# Mutants of a minibinder against an Acholeplasmataceae phosphoesterase

The target was a phosphoesterase from an Acholeplasmataceae bacterium.

Target sequence: MLFVITSDSHGRNDTLKAIASRYPQADLFLDAGDSECREDEILPFLSVRGNRDYLIENRYRIEEMNGCRIFLYHGDRSILSKEFLCSVARNNNCQIIIHGHTHVPFYTCYQGIHILNPGSVTFPRSRQGATYALLTIDEAGVKVEFQKVDS

Starting binder sequence: GEEDVEVLSFKPVQEGDKIIYYADAKKDGKIYVLALEVDLDDPDNIELAALMVIDINKEPVVDIIADRDEVPDKYQDVVDKIFELVKESQ

Modelled complex:
Amino acid sequence: MLFVITSDSHGRNDTLKAIASRYPQADLFLDAGDSECREDEILPFLSVRGNRDYLIENRYRIEEMNGCRIFLYHGDRSILSKEFLCSVARNNNCQIIIHGHTHVPFYTCYQGIHILNPGSVTFPRSRQGATYALLTIDEAGVKVEFQKVDS
Amino acid sequence: GEEDVEVLSFKPVQEGDKIIYYADAKKDGKIYVLALEVDLDDPDNIELAALMVIDINKEPVVDIIADRDEVPDKYQDVVDKIFELVKESQ
Repeated sequence: MLFVITSDSHGRNDTLKAIASRYPQADLFLDAGDSECREDEILPFLSVRGNRDYLIENRYRIEEMNGCRIFLYHGDRSILSKEFLCSVARNNNCQIIIHGHTHVPFYTCYQGIHILNPGSVTFPRSRQGATYALLTIDEAGVKVEFQKVDS
Repeated sequence: GEEDVEVLSFKPVQEGDKIIYYADAKKDGKIYVLALEVDLDDPDNIELAALMVIDINKEPVVDIIADRDEVPDKYQDVVDKIFELVKESQ
């Protein structure tokens, strides 16, 4: 399975649409919030409310496909330590937890929980620049690949 | 009351000049995932860094709270229990 993971686009729905068009084979498109858009403006992305959002009400989502459960939230008003995120994922029966907010791409596997921030597609706060993530899930496990948002 | 709160885990982690207390607790069919912060220079000031409330019977029902003053009354027994554990750990 292939999932395309974005966050913190801050009104650049054209960037989200361009990213989605590159992955017609993807099984899910997930956005970790601060799109500053209506959700129908960023389809196919399923999104959550970030701290800059007024048009999306859901503060979290849990998505399940082929026995893999993903917890998605923006992560504003929350500590984002691996300990807290791991406990959140476990107590929601999720193997993967995805957040945004920091605009910094990050991935780790901690106590069997995959913790992922795709970075910001628009306003990076990291030397990696504007990024998004590809999440591949198969019998071999979970693979995360960061992609640059470039022309 | 607090006597009905089942503390499933309680773990201090030092991060620089702060201790973060991570707790999982259960009461009345709900799981509470908490993080409380204490600045080592001001140990009497315990702050709620995060609380997530998960309804075991109505998946997924999640409340996300990051301010002690915003904690609804129905969650106070659990929050009070964990705050007392932190005070006892100082």

All structures and binding outcomes described here were computed, and none was measured in an assay.

## The binder's sheet and the target's F84 to N91 helix

Relative to the starting design, A50S, I56K and E59N together made a better predicted binder. On binder strand 4, A50 had rested against target F84; serine kept that contact and added a hydrogen bond to the backbone of target I79. N59, on strand 5, hydrogen-bonded to target Y60, where glutamate had made no lasting contact, while loop residue K56 only grazed target N91 and N93. Binder M52 lost contact with target Y73. The new hydrogen bonds may have helped, but no single mutation could be credited. This mutant became the running best.

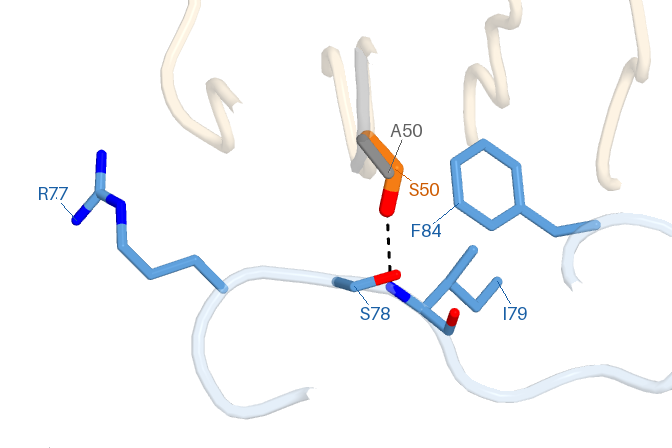
Binder A50S near target R77, S78, I79 and F84, with the old side chain gray, the new one orange and target residues blue. Dashes in these pictures mark polar contacts in a single prediction; the description keeps to bonds found in a majority of the models.

For the A35S and M52T mutant, binding was expected to be far weaker than the running best's, and neither mutation was kept. Binder M52, on strand 4, had lain against target F71 and V88, while A35 on strand 3 had brushed target I79 and F84. The mutant could not be placed reliably on the target. Both new residues carry hydroxyls, and the short threonine may have failed to reach a greasy patch that methionine filled.

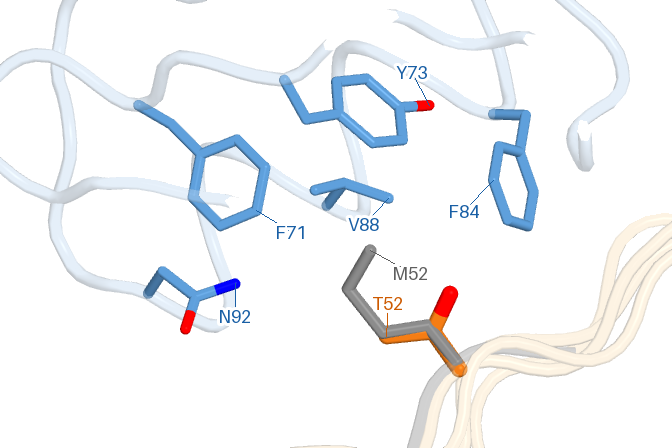
Binder M52T, overlaid on the earlier pose, with target F71, Y73, F84 and V88.

In the predictions, D24F, K56D and I65S appeared to compromise binding severely, and were discarded. Binder D24, on strand 2, had hydrogen-bonded to target S87 and N91, which phenylalanine's ring cannot do. Binder K56 had only skimmed target N91 and N93, and I65 target R77. No dependable complex emerged, so the loss of the aspartate's bonds was only a plausible cause.

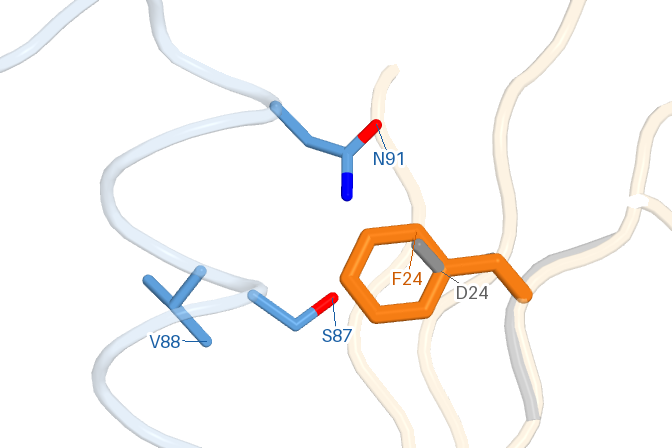
Binder D24F, overlaid on the earlier pose, with target S87, V88 and N91.

V13I with A35L was a probable large impairment of binding and was dropped. Binder V13, on strand 1, had sat just within reach of target E83, and A35 just within reach of target I79 and F84. Those faint contacts explained little, and the mutant's placement was uncertain. Leucine may have been too bulky beneath target F84, though that would not account for the earlier result with serine.

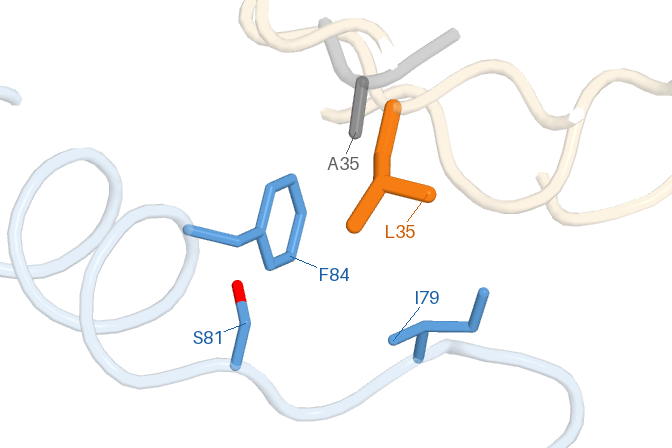
Binder A35L with target I79, S81 and F84.

V33F, N59Y and I65D gave a much worse predicted binder, with no trustworthy binding mode, and were not retained. Binder V33, on strand 3, had nestled against target F84, S87 and N91, where a phenyl ring might have crowded the helix. The mutant also replaced the asparagine bonded to target Y60 and put a charge at binder position 65, on the fringe of target R77. Any of these could have contributed.

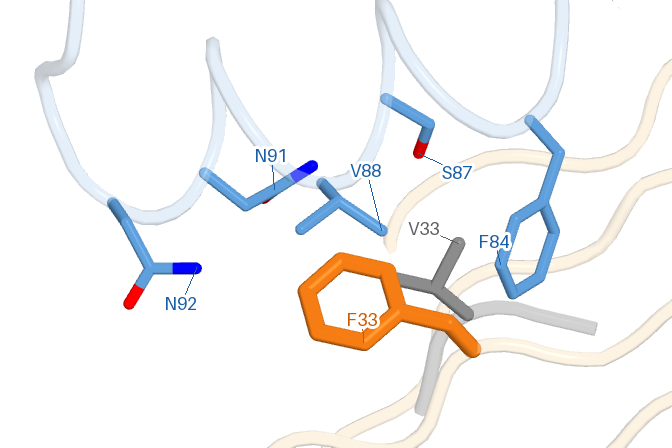
Binder V33F with target F84, S87, V88 and N91.

## The rim of the interface

Under K11L, V13H and E15Y, predicted affinity moved sharply downward, and the running best stood. All lay on binder strand 1: K11 had grazed target Y110, V13 had grazed target E83, and E15 had sat near the like charge of that same glutamate. Removing a repulsion might have been expected to help, yet no convincing complex was modelled. The old contacts did not explain the drop.

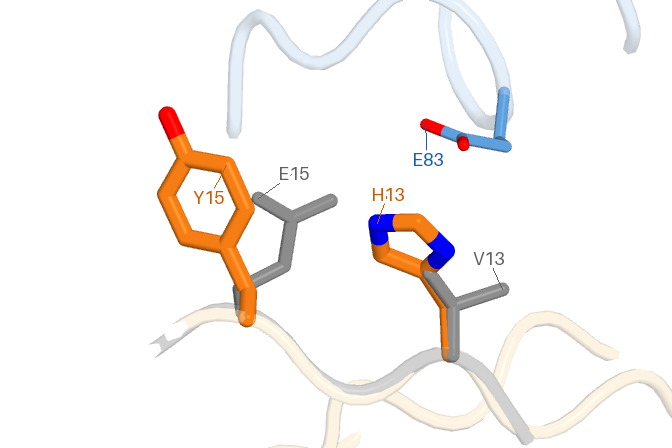
Binder V13H and E15Y, overlaid on the earlier pose, with target E83.

Relative to the running best, I31F and E70R made a poorer predicted binder and were set aside. Binder loop residue E70 had formed a salt bridge with target R77, and arginine turned this into a pairing of positive charges. On strand 3, F31 kept only a glancing contact with target N91, against which isoleucine had fitted closely. Both changes probably cost something, and a new backbone hydrogen bond from binder I64 to target R77 did not make up the difference.

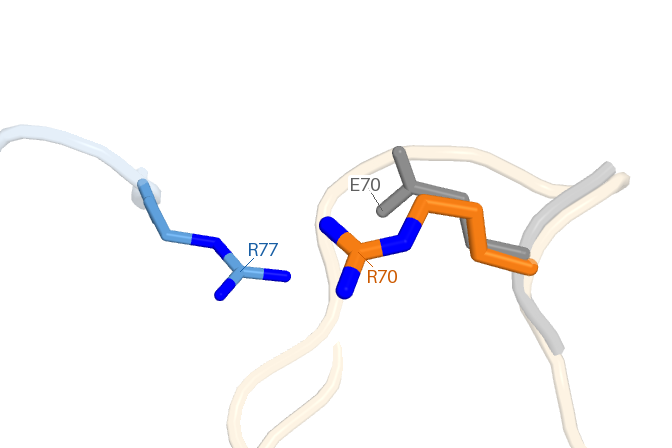
Binder E70R with target R77.

For the I20R and I64S mutant, binding was expected to be far weaker, and it was not carried forward. Binder I20, on strand 2, had made a hydrophobic contact with target I79, while I64 on strand 5 had lightly touched target Y73 and R77. The mutant's position on the target was unresolved. A charged arginine would be a poor partner for target I79, although the serine's share was unknown.

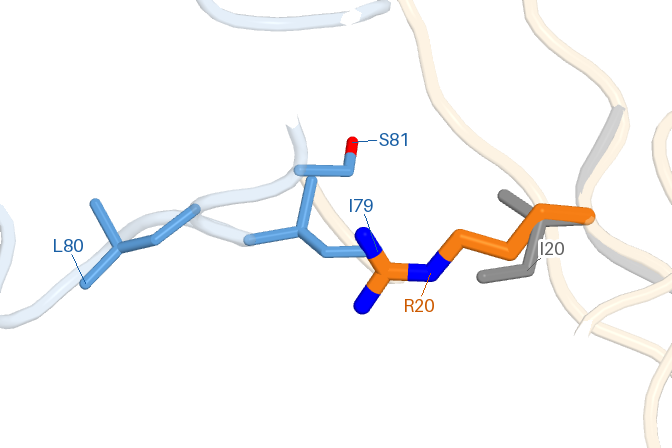
Binder I20R, overlaid on the earlier pose, with target I79, L80 and S81.

In the predictions, E2M and P60A appeared to boost binding, and this mutant became the running best. Binder position 2, in a loop, made no persistent target contact as either residue. On strand 5, binder P60 had leaned on target I62, whereas alanine merely brushed target Y60. Binder M52 regained its contact with target Y73. Replacing proline restores a backbone NH and may have let the strand settle better, but the local contacts offered no clear explanation and the mutations were not tested apart.

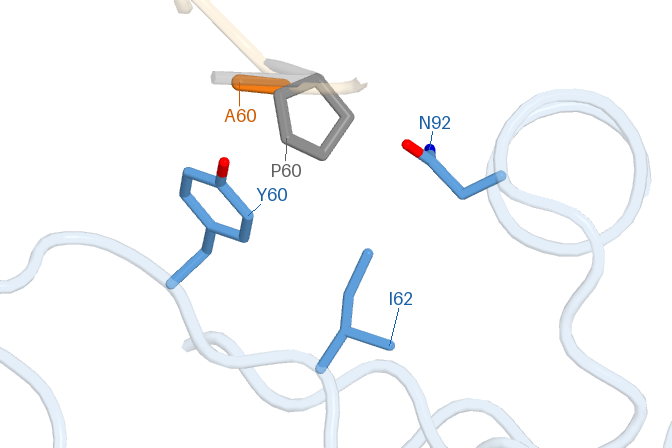
Binder P60A with target Y60, I62 and N92.

## Strands 2, 4 and 5 and their surroundings

Y22M, M52F and A60Q were a probable large impairment of binding and were discarded. Binder Y22, on strand 2, had hydrogen-bonded to target S81 while lying against it, E83 and F84; methionine kept E83 and F84 but lost S81. Binder F52 retained target F71, Y73 and V88 and added F84, while Q60 skimmed target Y60 and N92. Binder A35 moved closer to target I79 and F84, but I20 lost target I79 and V33 lost target S87. The larger ring at position 52 may have shifted the sheet.

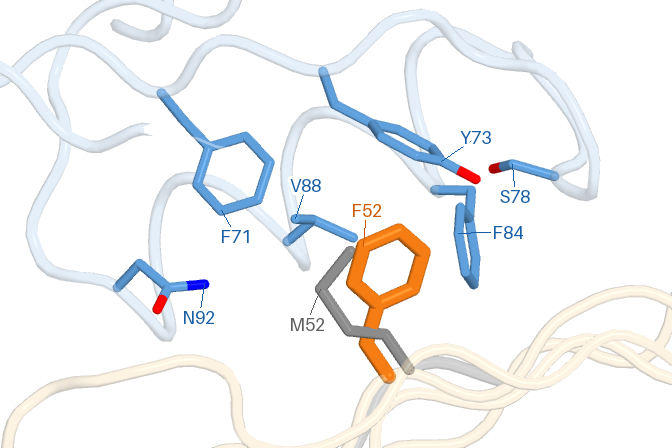
Binder M52F with target F71, Y73, F84 and V88.

Y22M with A49T gave a worse predicted binder and was not kept. Binder M22 again lacked the hydrogen bond to target S81. On strand 4, A49 had fitted against target I79, whereas threonine only grazed it and target R77. As before, binder A35 gained target I79 and F84 while V33 lost target S87, suggesting that this rearrangement followed from Y22M. The milder decline hinted that M52F or A60Q had added to the previous mutant's penalty.

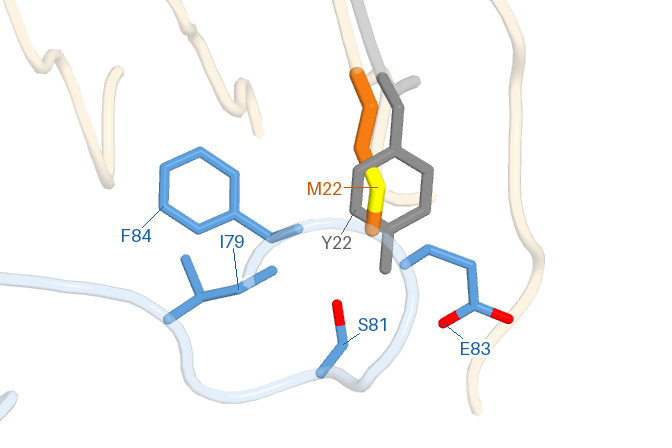
Binder Y22M with target I79, S81, E83 and F84.

Under I54V and I64T, predicted affinity fell steeply, and both were dropped. Binder I54, on strand 4, had rested on target N91 and N92, and I64 had by then formed a backbone hydrogen bond to target R77. No reliable complex was obtained. Valine may have been too short to cover the asparagines. Threonine could in principle keep a backbone bond, so any harm from it probably arose from its smaller, more polar side chain.

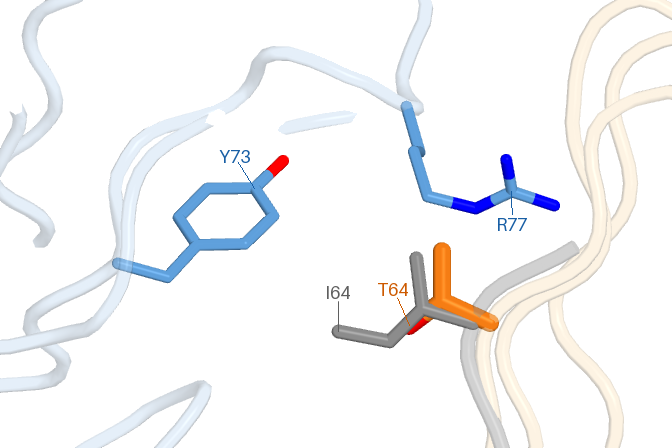
Binder I64T, overlaid on the earlier pose, with target Y73 and R77.

Relative to the running best, V13N and S50A made a roughly equivalent predicted binder, and the running best was unchanged. Binder N13 hydrogen-bonded to target E83, which valine had scarcely reached. Binder A50 gave up the hydrogen bond to the backbone of target I79, but kept target F84 and added S78. Either the gain offset the loss or neither bond mattered much; the serine was evidently dispensable in this combination.

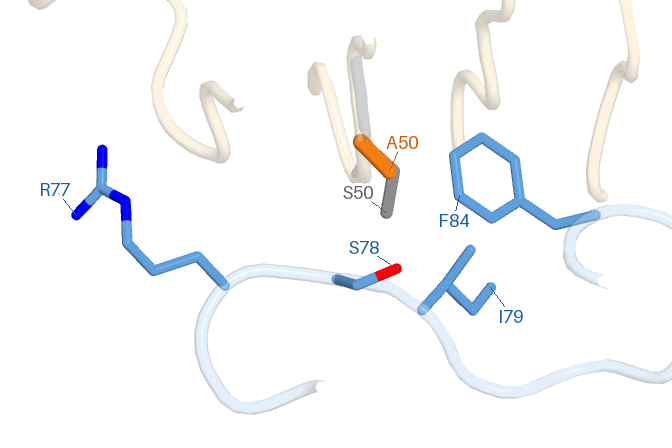
Binder S50A with target R77, S78, I79 and F84.

For the I20V, Y22W and A49Q mutant, binding was expected to be far weaker, and it was discarded. Binder I20 and A49 had both contacted target I79, and Y22 had bonded to target S81. The mutant had no well-defined placement. Shortening one partner of target I79 and making the other long and polar may have spoiled that patch, while tryptophan is bulkier than tyrosine and lacks its hydroxyl.

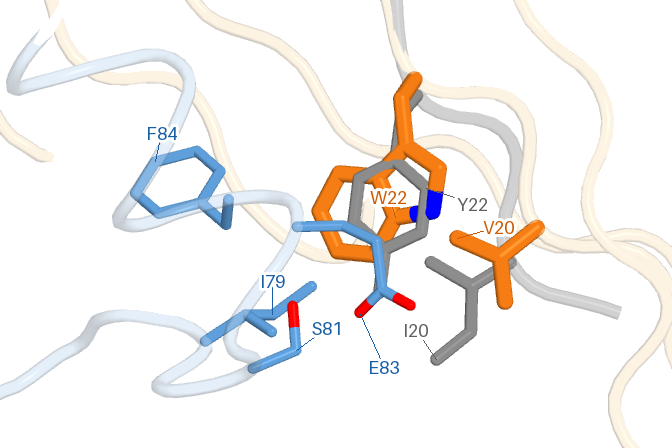
Binder Y22W and I20V with target I79, S81, E83 and F84.

In the predictions, D24Y and E70D appeared to compromise binding heavily, and neither was retained. Binder D24 had bonded to target S87 and N91, and E70 had paired with target R77. Again the complex could not be modelled with confidence. Like phenylalanine earlier, tyrosine may have been too large at position 24, hydroxyl notwithstanding. Aspartate kept the charge at position 70 but with a shorter reach.

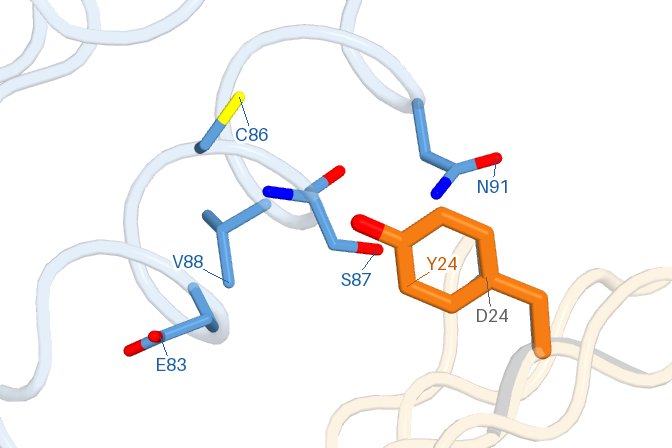
Binder D24Y, overlaid on the earlier pose, with target E83, S87, V88 and N91.

D44E with K74E probably left binding about unchanged, and the pair was not adopted. Binder position 44 lay in a loop and position 74 in helix 1. Neither made lasting contact with the target before or after, which plausibly explained why even a charge reversal was tolerated.

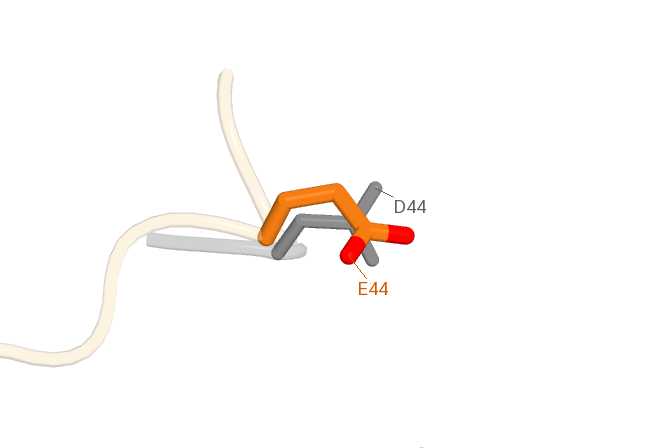
Binder D44E, with no target residue close enough to be drawn.

Y22H with V61L gave a worse predicted binder and was not kept. Like methionine, binder H22 stayed against target E83 and F84 but lost S81. On strand 5, binder L61 preserved valine's backbone hydrogen bond and side-chain contact with target Y60, but lost target F71. Binder M52 exchanged target F71 for F84, and V33 lost target S87, while V13 gained target E83 and A35 gained target I79. Weaker hold on target S81 and F71 was a likely cause.

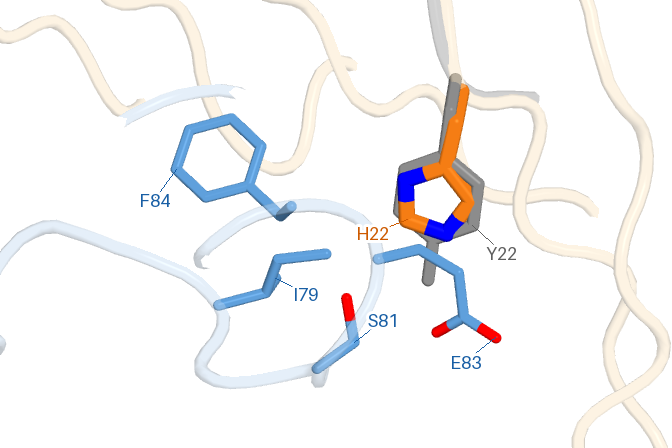
Binder Y22H with target I79, S81, E83 and F84.

## The complex as a whole

The overall best design carried A50S, I56K, E59N, E2M and P60A. It was predicted to bind far better than the starting design, with a confidently modelled interface.

Final binder sequence: GMEDVEVLSFKPVQEGDKIIYYADAKKDGKIYVLALEVDLDDPDNIELASLMVIDKNKNAVVDIIADRDEVPDKYQDVVDKIFELVKESQ

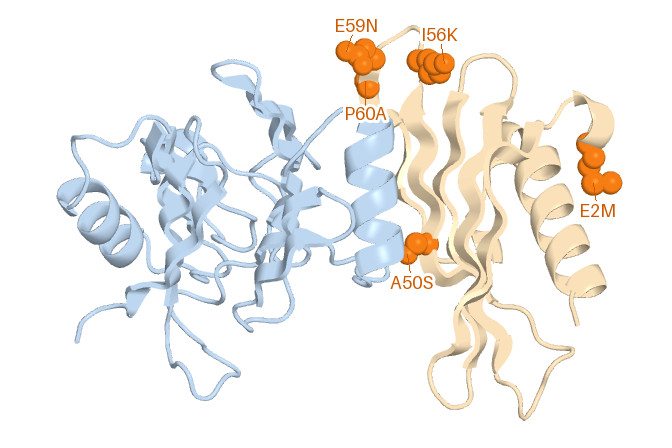
The whole final complex, with the target pale blue, the binder pale orange and side chains that differ from the start as orange spheres.

The predictions favored a binder sheet with closely fitted nonpolar side chains: I20 and A49 against target I79, V33 against target F84, S87 and N91, M52 against target F71, Y73 and V88, and I31 and I54 at target N91. Binder position 50, beside target F84, accepted a small serine or alanine. Binder V61 and I64 made backbone hydrogen bonds to target Y60 and R77, respectively, and alanine at binder position 60 belonged to an improved design.

At the polar sites, the predictions favored binder Y22 for target S81, a compact D24 for target S87 and N91, and a negatively charged E70 for target R77. Every mutant that replaced one of these fared worse. The predictions also argued against added bulk at binder positions 24, 31, 33 and 35, shorter or more polar residues at 20, 52, 54 and 64, and positive charge facing target R77. Because mutations always came in combination, these preferences remained inferences about individual positions.